# Side-chain replacements in a minibinder against an NTR domain protein

The target was an NTR domain-containing protein from *Pleurodeles waltl*.

Target sequence: MISLFNICPPSDACPCVDFHLQSFFCNWDFVIKGEFLTERNVTTHSGFSREGYDILVKKVFKGGDLLGKVIFVSRMVGTSCEIRYDYRNTDCLIIGRGSSTSDNMYLNACSYVSLWSQLSANQIKGIHGAYSAGCNCTIWFCSGEQCAPTTCPLMDLDRDSDKALKERCVSKNGTCTWESVQ

Starting minibinder: NEELVKKLLRITESFLHTYLFITEDIKLRKKIQKILDKVRKFIKKGGFTVKEQLKFVKEILKLLKELVKNAPPGTKYDFDKIIQFYKFVKAQN

Backbone model:
Amino acid sequence: MISLFNICPPSDACPCVDFHLQSFFCNWDFVIKGEFLTERNVTTHSGFSREGYDILVKKVFKGGDLLGKVIFVSRMVGTSCEIRYDYRNTDCLIIGRGSSTSDNMYLNACSYVSLWSQLSANQIKGIHGAYSAGCNCTIWFCSGEQCAPTTCPLMDLDRDSDKALKERCVSKNGTCTWESVQ
Amino acid sequence: NEELVKKLLRITESFLHTYLFITEDIKLRKKIQKILDKVRKFIKKGGFTVKEQLKFVKEILKLLKELVKNAPPGTKYDFDKIIQFYKFVKAQN
Repeated sequence: MISLFNICPPSDACPCVDFHLQSFFCNWDFVIKGEFLTERNVTTHSGFSREGYDILVKKVFKGGDLLGKVIFVSRMVGTSCEIRYDYRNTDCLIIGRGSSTSDNMYLNACSYVSLWSQLSANQIKGIHGAYSAGCNCTIWFCSGEQCAPTTCPLMDLDRDSDKALKERCVSKNGTCTWESVQ
Repeated sequence: NEELVKKLLRITESFLHTYLFITEDIKLRKKIQKILDKVRKFIKKGGFTVKEQLKFVKEILKLLKELVKNAPPGTKYDFDKIIQFYKFVKAQN
């Protein structure tokens, strides 16, 4: 009973600015379905050491010509936003920063990484394209009259809300509002 | 309130650390590190009022504005979100 009494958000050690999957789809650099493979270290052209993962890319929703490739994605280390993934033999939704052309793809604790099997049906529809209709909208902190016309409020939607699992923010006649993903 | 301002300060520190992590240009890294050191010293001292913390964050964001002009798109996006959060927290206090 106590664990349900005070369900806490993700660690306060790494505060993030995005929580809704639409924000990740619209504003982050790559969105893929993939499998984590080998963890390894590389050295950049500038001589910096990077720790990270080889990822087999099974589907690309955003991020260029990655399909079927094994890409290297570094992980952030040495901060409160450090993260380590130990998924094996399973498909994940992986959303991060950087591009393969710049050889600077990375993940941290604020990235969106989830087992594919844990996504809701509406989130899957969103990733397949339904979120793109809302990319001219902002999902952010505001309430009532304080919200700009192009902003859908976030403060009502932390964590496990229906808006996070079922809805998208889209513009109608210059005003952005929440609606169910179709 | 006091919780929101503390969160804003920690988001600003986290932003600086992430920017440092992805930056390989030595001259830029030194500039980011200097600002990060200022933020860490401010947090370590503690005991500041909400108004003092907001003033500090404003000064840090002004310093960062020049440094992020040529930053990668994701870094610029994060910076803009922190600016928006600062404005929100300021309006509440």

All structures and binding effects described here were computed, not measured.

## Round 1

Glu24→Gln/Tyr77→Leu/Lys81→His/Phe88→Asn was predicted to destabilize the complex severely. No reliable binding arrangement emerged. In the parent sequence, Glu24 and Lys81 formed salt bridges with target Arg50 and Asp18, respectively, Tyr77 hydrogen-bonded to target Asp18 and Asn27, and Phe88 lay against target Phe141. Removing charged and aromatic groups together probably left too little to hold the binder in place.

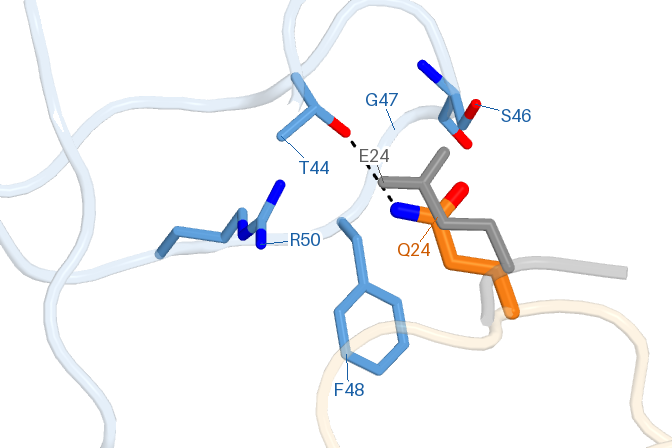
Glu24→Gln near target Thr44, Ser46, Phe48 and Arg50, with the old side chain gray, the new one orange and target residues blue. Only one of the repeated predictions is pictured each time, with dashes for its possible hydrogen bonds; the description keeps to bonds found in a majority of the models.

## Round 2

His17→Glu/Lys81→Arg was predicted to stabilize the complex and became the parent sequence. In helix 1, Glu17 retained contact with target Thr79 but not Gly78, and nearby Ser14 reached target Pro15. In helix 4, Arg81 still packed against target Val17 and Trp140. Lysine's bonds to target Asp18 and the Ile139 backbone were missing here, although arginine formed them in later models. The contacts did not clearly explain the gain.

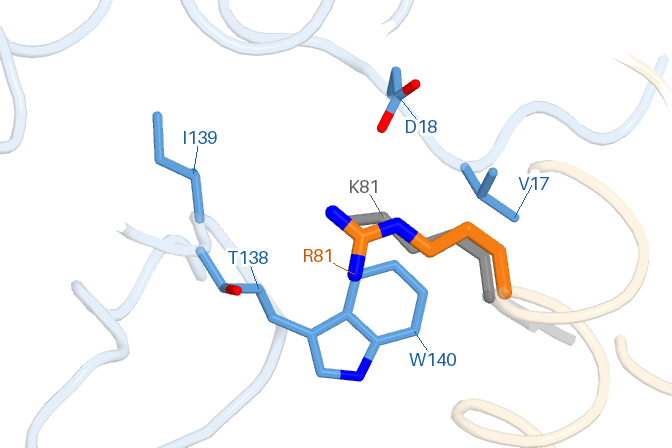
Lys81→Arg beside target Val17, Asp18, Ile139 and Trp140.

## Round 3

Ser14→Asn/Thr18→Ser left predicted stability essentially unchanged and was not retained. In helix 1, Asn14 hydrogen-bonded to the backbone of target Pro15 and touched target Cys81. Ser18, lacking threonine's methyl group, gave up packing on target Met76 and Tyr106 but bonded to target Asn108. The gains and losses may have cancelled.

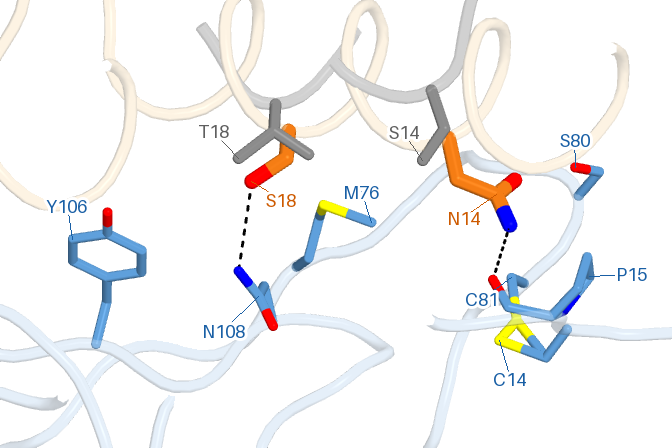
Ser14→Asn/Thr18→Ser among target Pro15, Met76, Cys81, Tyr106 and Asn108.

## Round 4

Val50→Ile/Asp78→Glu/Ile82→Thr/Phe85→Tyr was predicted to stabilize the complex, and all four replacements entered the parent sequence. The longer Glu78 in helix 4 kept the salt bridge to target Arg97 and also packed against that residue, a plausible contribution. Tyr85 preserved aromatic contact with target Trp140 and Phe141. Binder positions 50 and 82 made no consistent target contact before or after. No single replacement could be credited.

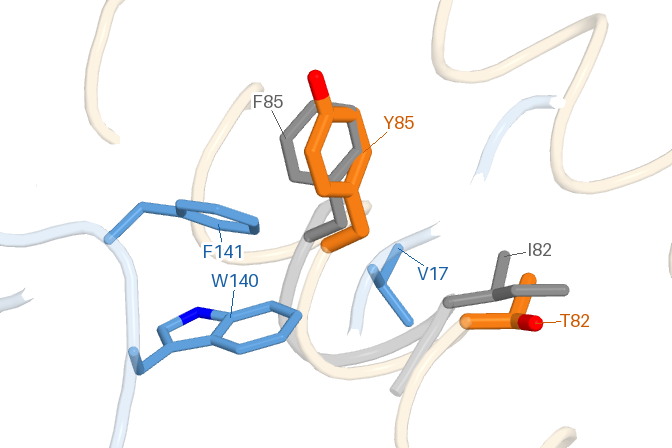
Phe85→Tyr/Ile82→Thr with target Val17, Trp140 and Phe141.

## Round 5

Arg10→Thr/Gln84→Trp was predicted to destabilize the complex. Thr10 still touched target Pro15, but Trp84 lost glutamine's contact with target Trp140. Binder Ile11, Phe21 and Tyr85 also lost packing, suggesting a wider shift of the interface. The parent sequence was kept.

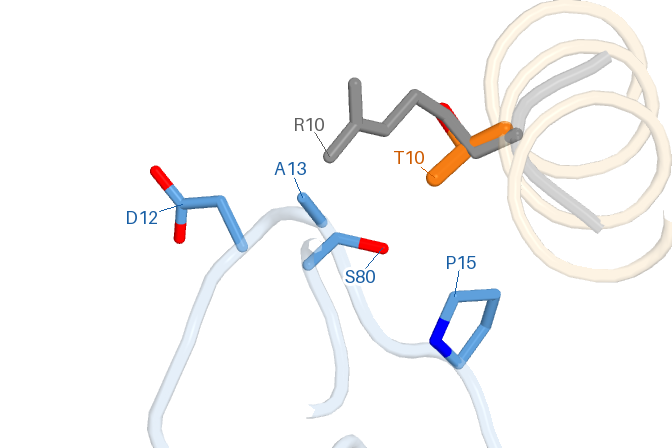
Arg10→Thr near target Asp12, Ala13, Pro15 and Ser80.

## Round 6

Predicted stability fell with Arg10→Glu/Glu17→His/Ile22→Phe/Arg81→Gln, which was discarded. The helix 1 replacements kept their target partners, Pro15, Thr79 and Tyr106, respectively. Neutral Gln81, however, made only a hydrogen bond to target Asp18 where arginine had formed a salt bridge, and lost contact with target Trp140 and the Ile139 backbone. This was the most visible candidate for the decline.

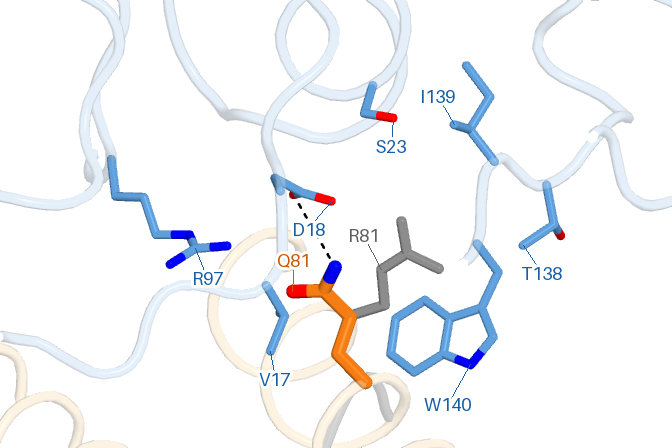
Arg81→Gln beside target Val17, Asp18, Ile139 and Trp140.

## Round 7

For Phe21→Leu/Arg29→Val, a large destabilization was predicted, so the parent sequence stood. Leu21 kept the backbone hydrogen bond to target Arg50 and contact with target Met76, but no longer packed on target Arg50 or Tyr106. In helix 2, the short Val29 lost contact with target Phe48. The smaller side chains apparently covered this surface poorly.

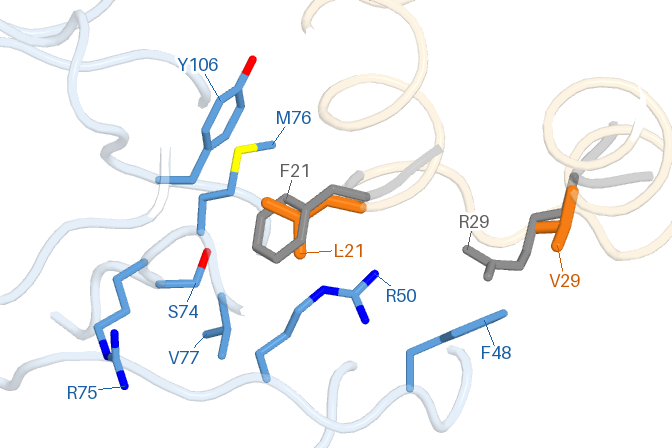
Phe21→Leu/Arg29→Val with target Phe48, Arg50, Met76 and Tyr106.

## Round 8

Gly74→Ser/Glu78→Gln was predicted to destabilize the complex and was set aside. Where glycine in helix 4 had only grazed the target, Ser74 hydrogen-bonded to target Asp29 and packed on target Arg97. Gln78 exchanged the salt bridge to that arginine for a hydrogen bond. The new contacts may not have compensated for the lost charge pairing.

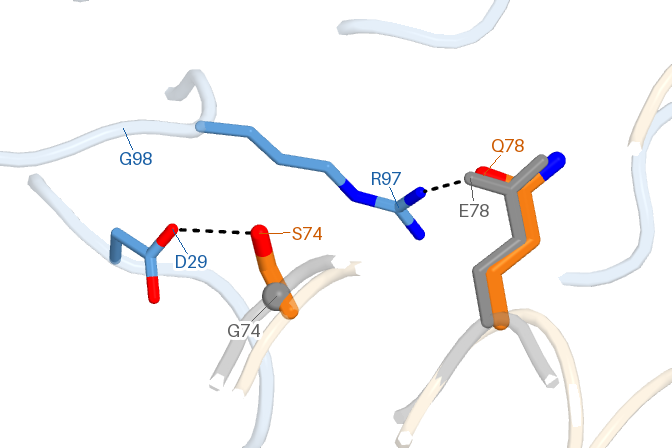
Gly74→Ser/Glu78→Gln near target Asp29, Arg97 and Gly98.

## Round 9

The complex was predicted to be less stable with Lys7→Ala/Arg29→Lys/Glu78→Gln/Phe88→Gln, and none was retained. Ala7 touched target Cys8, and Lys29 still packed on target Phe48. Gln78 made little contact with target Arg97, while Gln88 traded aromatic packing for hydrogen bonds to target Trp140 and the Phe141 backbone. Either of these last two replacements could have been costly.

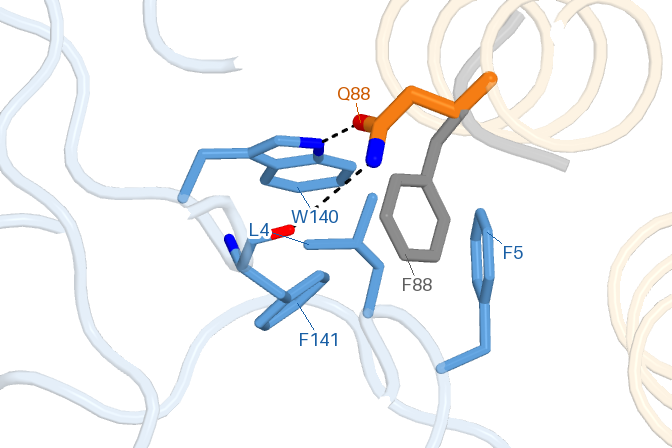
Phe88→Gln near target Leu4, Phe5, Trp140 and Phe141.

## Round 10

Arg29→Phe/Pro73→Tyr was predicted to destabilize the complex greatly and was dropped. Phe29 remained against target Phe48, and Tyr73, like the proline, scarcely met the target, so the contacts did not explain the result. Losing the positive charge or proline's backbone constraint may have mattered.

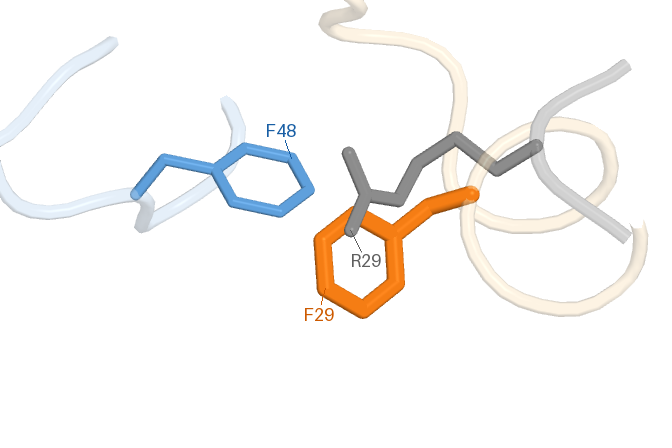
Arg29→Phe beside target Phe48.

## Round 11

With Phe88→Tyr/Gln92→Asn, the complex was predicted to be about as stable as before, and the parent sequence was kept. In helix 4, Tyr88 preserved ring packing on target Phe141, suggesting room for a hydroxyl group. Both amides at binder position 92 only brushed target Gln146.

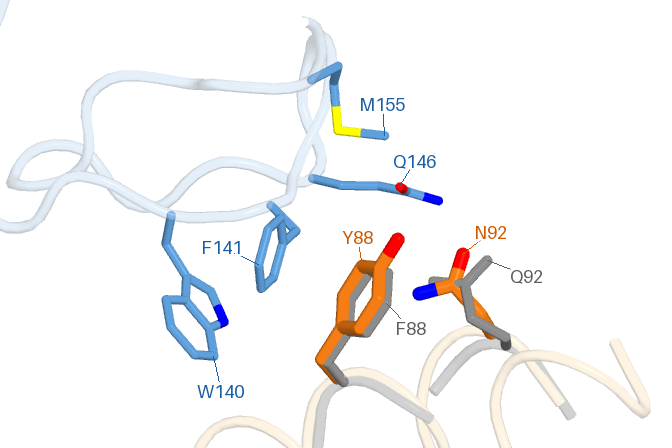
Phe88→Tyr/Gln92→Asn with target Trp140, Phe141, Gln146 and Met155.

## Round 12

Phe21→Tyr/Glu24→Gln/Gly74→Lys/Glu78→Gln sharply lowered predicted stability and was not carried forward. The neutral glutamines abolished the salt bridges to target Arg50 and Arg97, and Gln24, in the loop after helix 1, also lost target Thr44 and Phe48. Tyr21 added hydrogen bonds to target Arg50 and Ser74 but left target Tyr106. Lys74 bonded to the target Asn27 backbone yet approached the like-charged target Lys62. Poorer charge complementarity probably outweighed the added bonds.

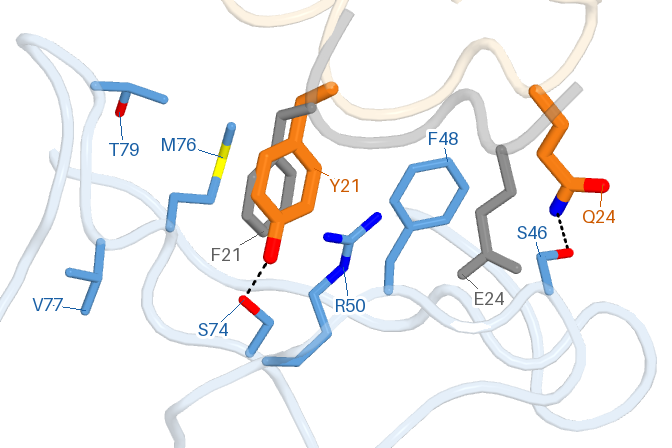
Phe21→Tyr/Glu24→Gln among target Ser46, Phe48, Arg50, Ser74 and Met76.

## Round 13

Ser14→Val/Arg29→Ile was predicted to have little effect on stability, leaving the parent sequence in place. Val14 packed on target Cys81 as well as Pro15. Ile29 maintained contact with target Phe48, which valine had not done in round 7. A positive charge at binder position 29 therefore seemed dispensable, at least alongside Val14.

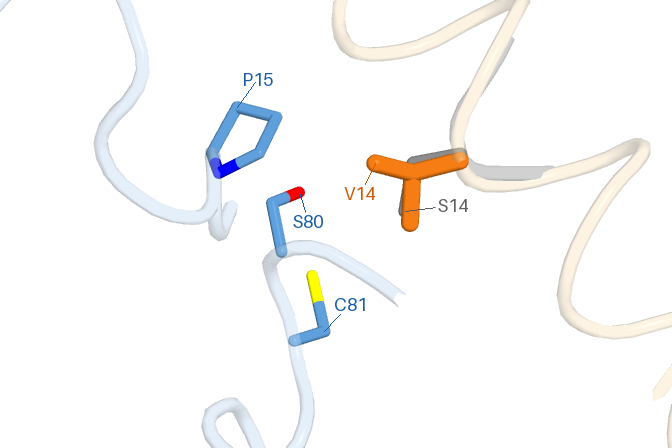
Ser14→Val beside target Pro15, Ser80 and Cys81.

## Round 14

A severe destabilization was predicted for Ile11→Phe/Gly74→His/Gln84→Asn/Phe88→Trp, which was discarded. Phe11 and Trp88 kept their partners, but His74 lay against target Tyr106 and the shorter Asn84 lost target Trp140. Binder Tyr77 also lost contact with target Asp18, and binder Arg81 with target Val17. The added bulk may have displaced helix 4.

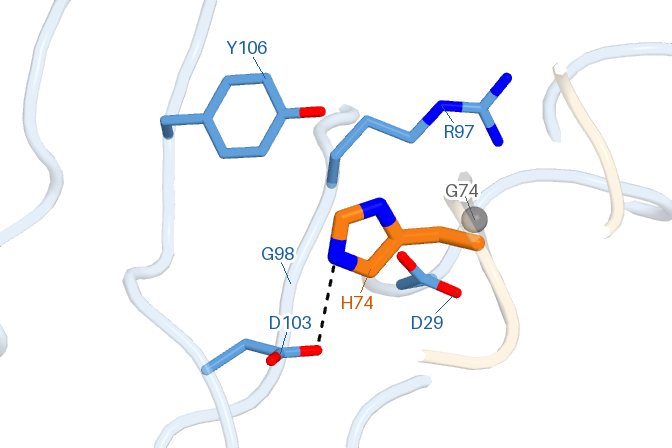
Gly74→His near target Asp29, Arg97, Asp103 and Tyr106.

## Round 15

Lys7→Gln/Glu24→Val/Arg81→Glu/Phe88→Glu was predicted to destabilize the complex drastically and was not retained. No dependable placement of the binder was found. Val24 could not reproduce glutamate's polar bonds, and Glu81 put a negative charge where arginine had paired with target Asp18. Glu88 removed the ring facing target Phe141. Each could have contributed.

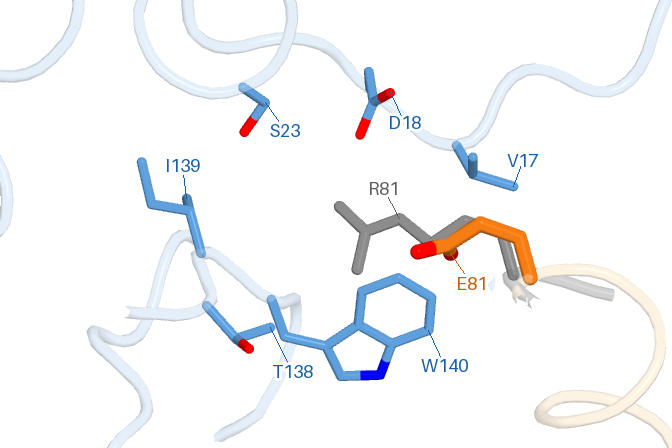
Arg81→Glu with target Val17, Asp18, Ile139 and Trp140.

## Round 16

Glu17→Ala/Thr18→Gln/Glu78→Asp/Tyr85→Phe was predicted to destabilize the complex, and the parent sequence remained. Ala17 and Phe85 kept their contacts. Gln18 reached target Cys81 and Asn108, but both it and binder Phe21 lost target Tyr106. Asp78 kept the salt bridge to target Arg97 without the packing. The decline was consistent with a benefit from the round 4 replacements, although the helix 1 changes could equally have caused it.

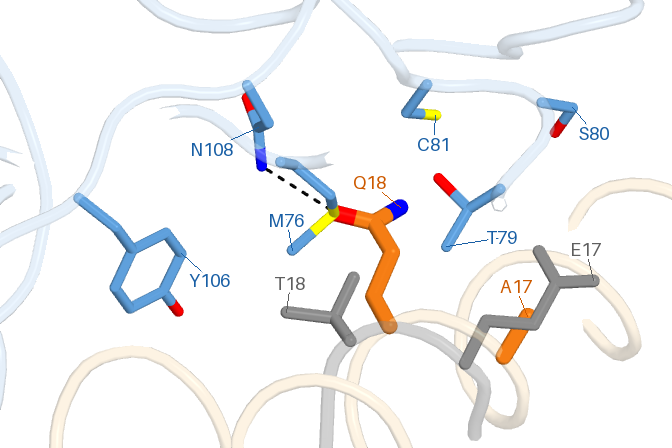
Thr18→Gln/Glu17→Ala among target Met76, Thr79, Cys81, Tyr106 and Asn108.

## The resulting design and the target's preferences

The best design, from round 4, carried His17→Glu/Val50→Ile/Asp78→Glu/Lys81→Arg/Ile82→Thr/Phe85→Tyr. It was predicted, with a confidently modelled interface, to form a much more stable complex than the starting minibinder.

Final sequence: NEELVKKLLRITESFLETYLFITEDIKLRKKIQKILDKVRKFIKKGGFTIKEQLKFVKEILKLLKELVKNAPPGTKYEFDRTIQYYKFVKAQN

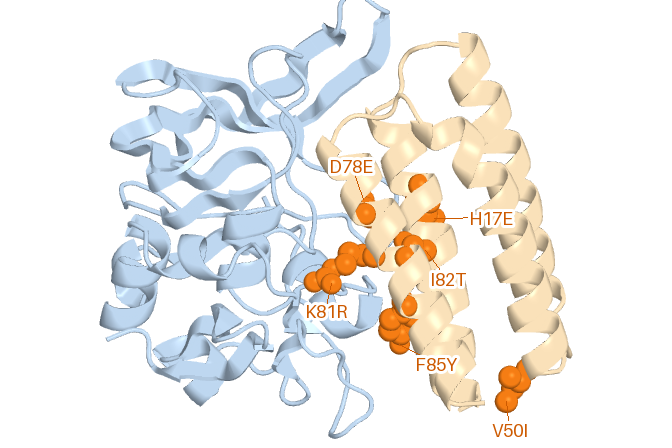
The final complex, with the target pale blue, the binder pale orange and side chains differing from the start as orange spheres.

Because replacements were always combined, preferences at single positions remained inferences. The predictions favored complementary charges: binder Glu24 against target Arg50, Glu78 against target Arg97, and Arg81 against target Asp18. They also favored aromatic packing, with binder Phe21 on target Arg50, Met76 and Tyr106, Tyr85 on target Trp140 and Phe141, and phenylalanine or tyrosine at binder position 88 on target Phe141.

Supporting contacts came from binder Ile11 on target Pro15 and Val17, Tyr77 on target Asp18 and Asn27, and Gln84 on target Trp140. Binder position 29 appeared to need a side chain reaching target Phe48, though that alone did not ensure stability, while position 14 tolerated small polar or nonpolar residues. The predictions disfavored variants that neutralized or reversed the paired charges, replaced Phe21 or Gln84, or enlarged Gly74, even when new hydrogen bonds formed.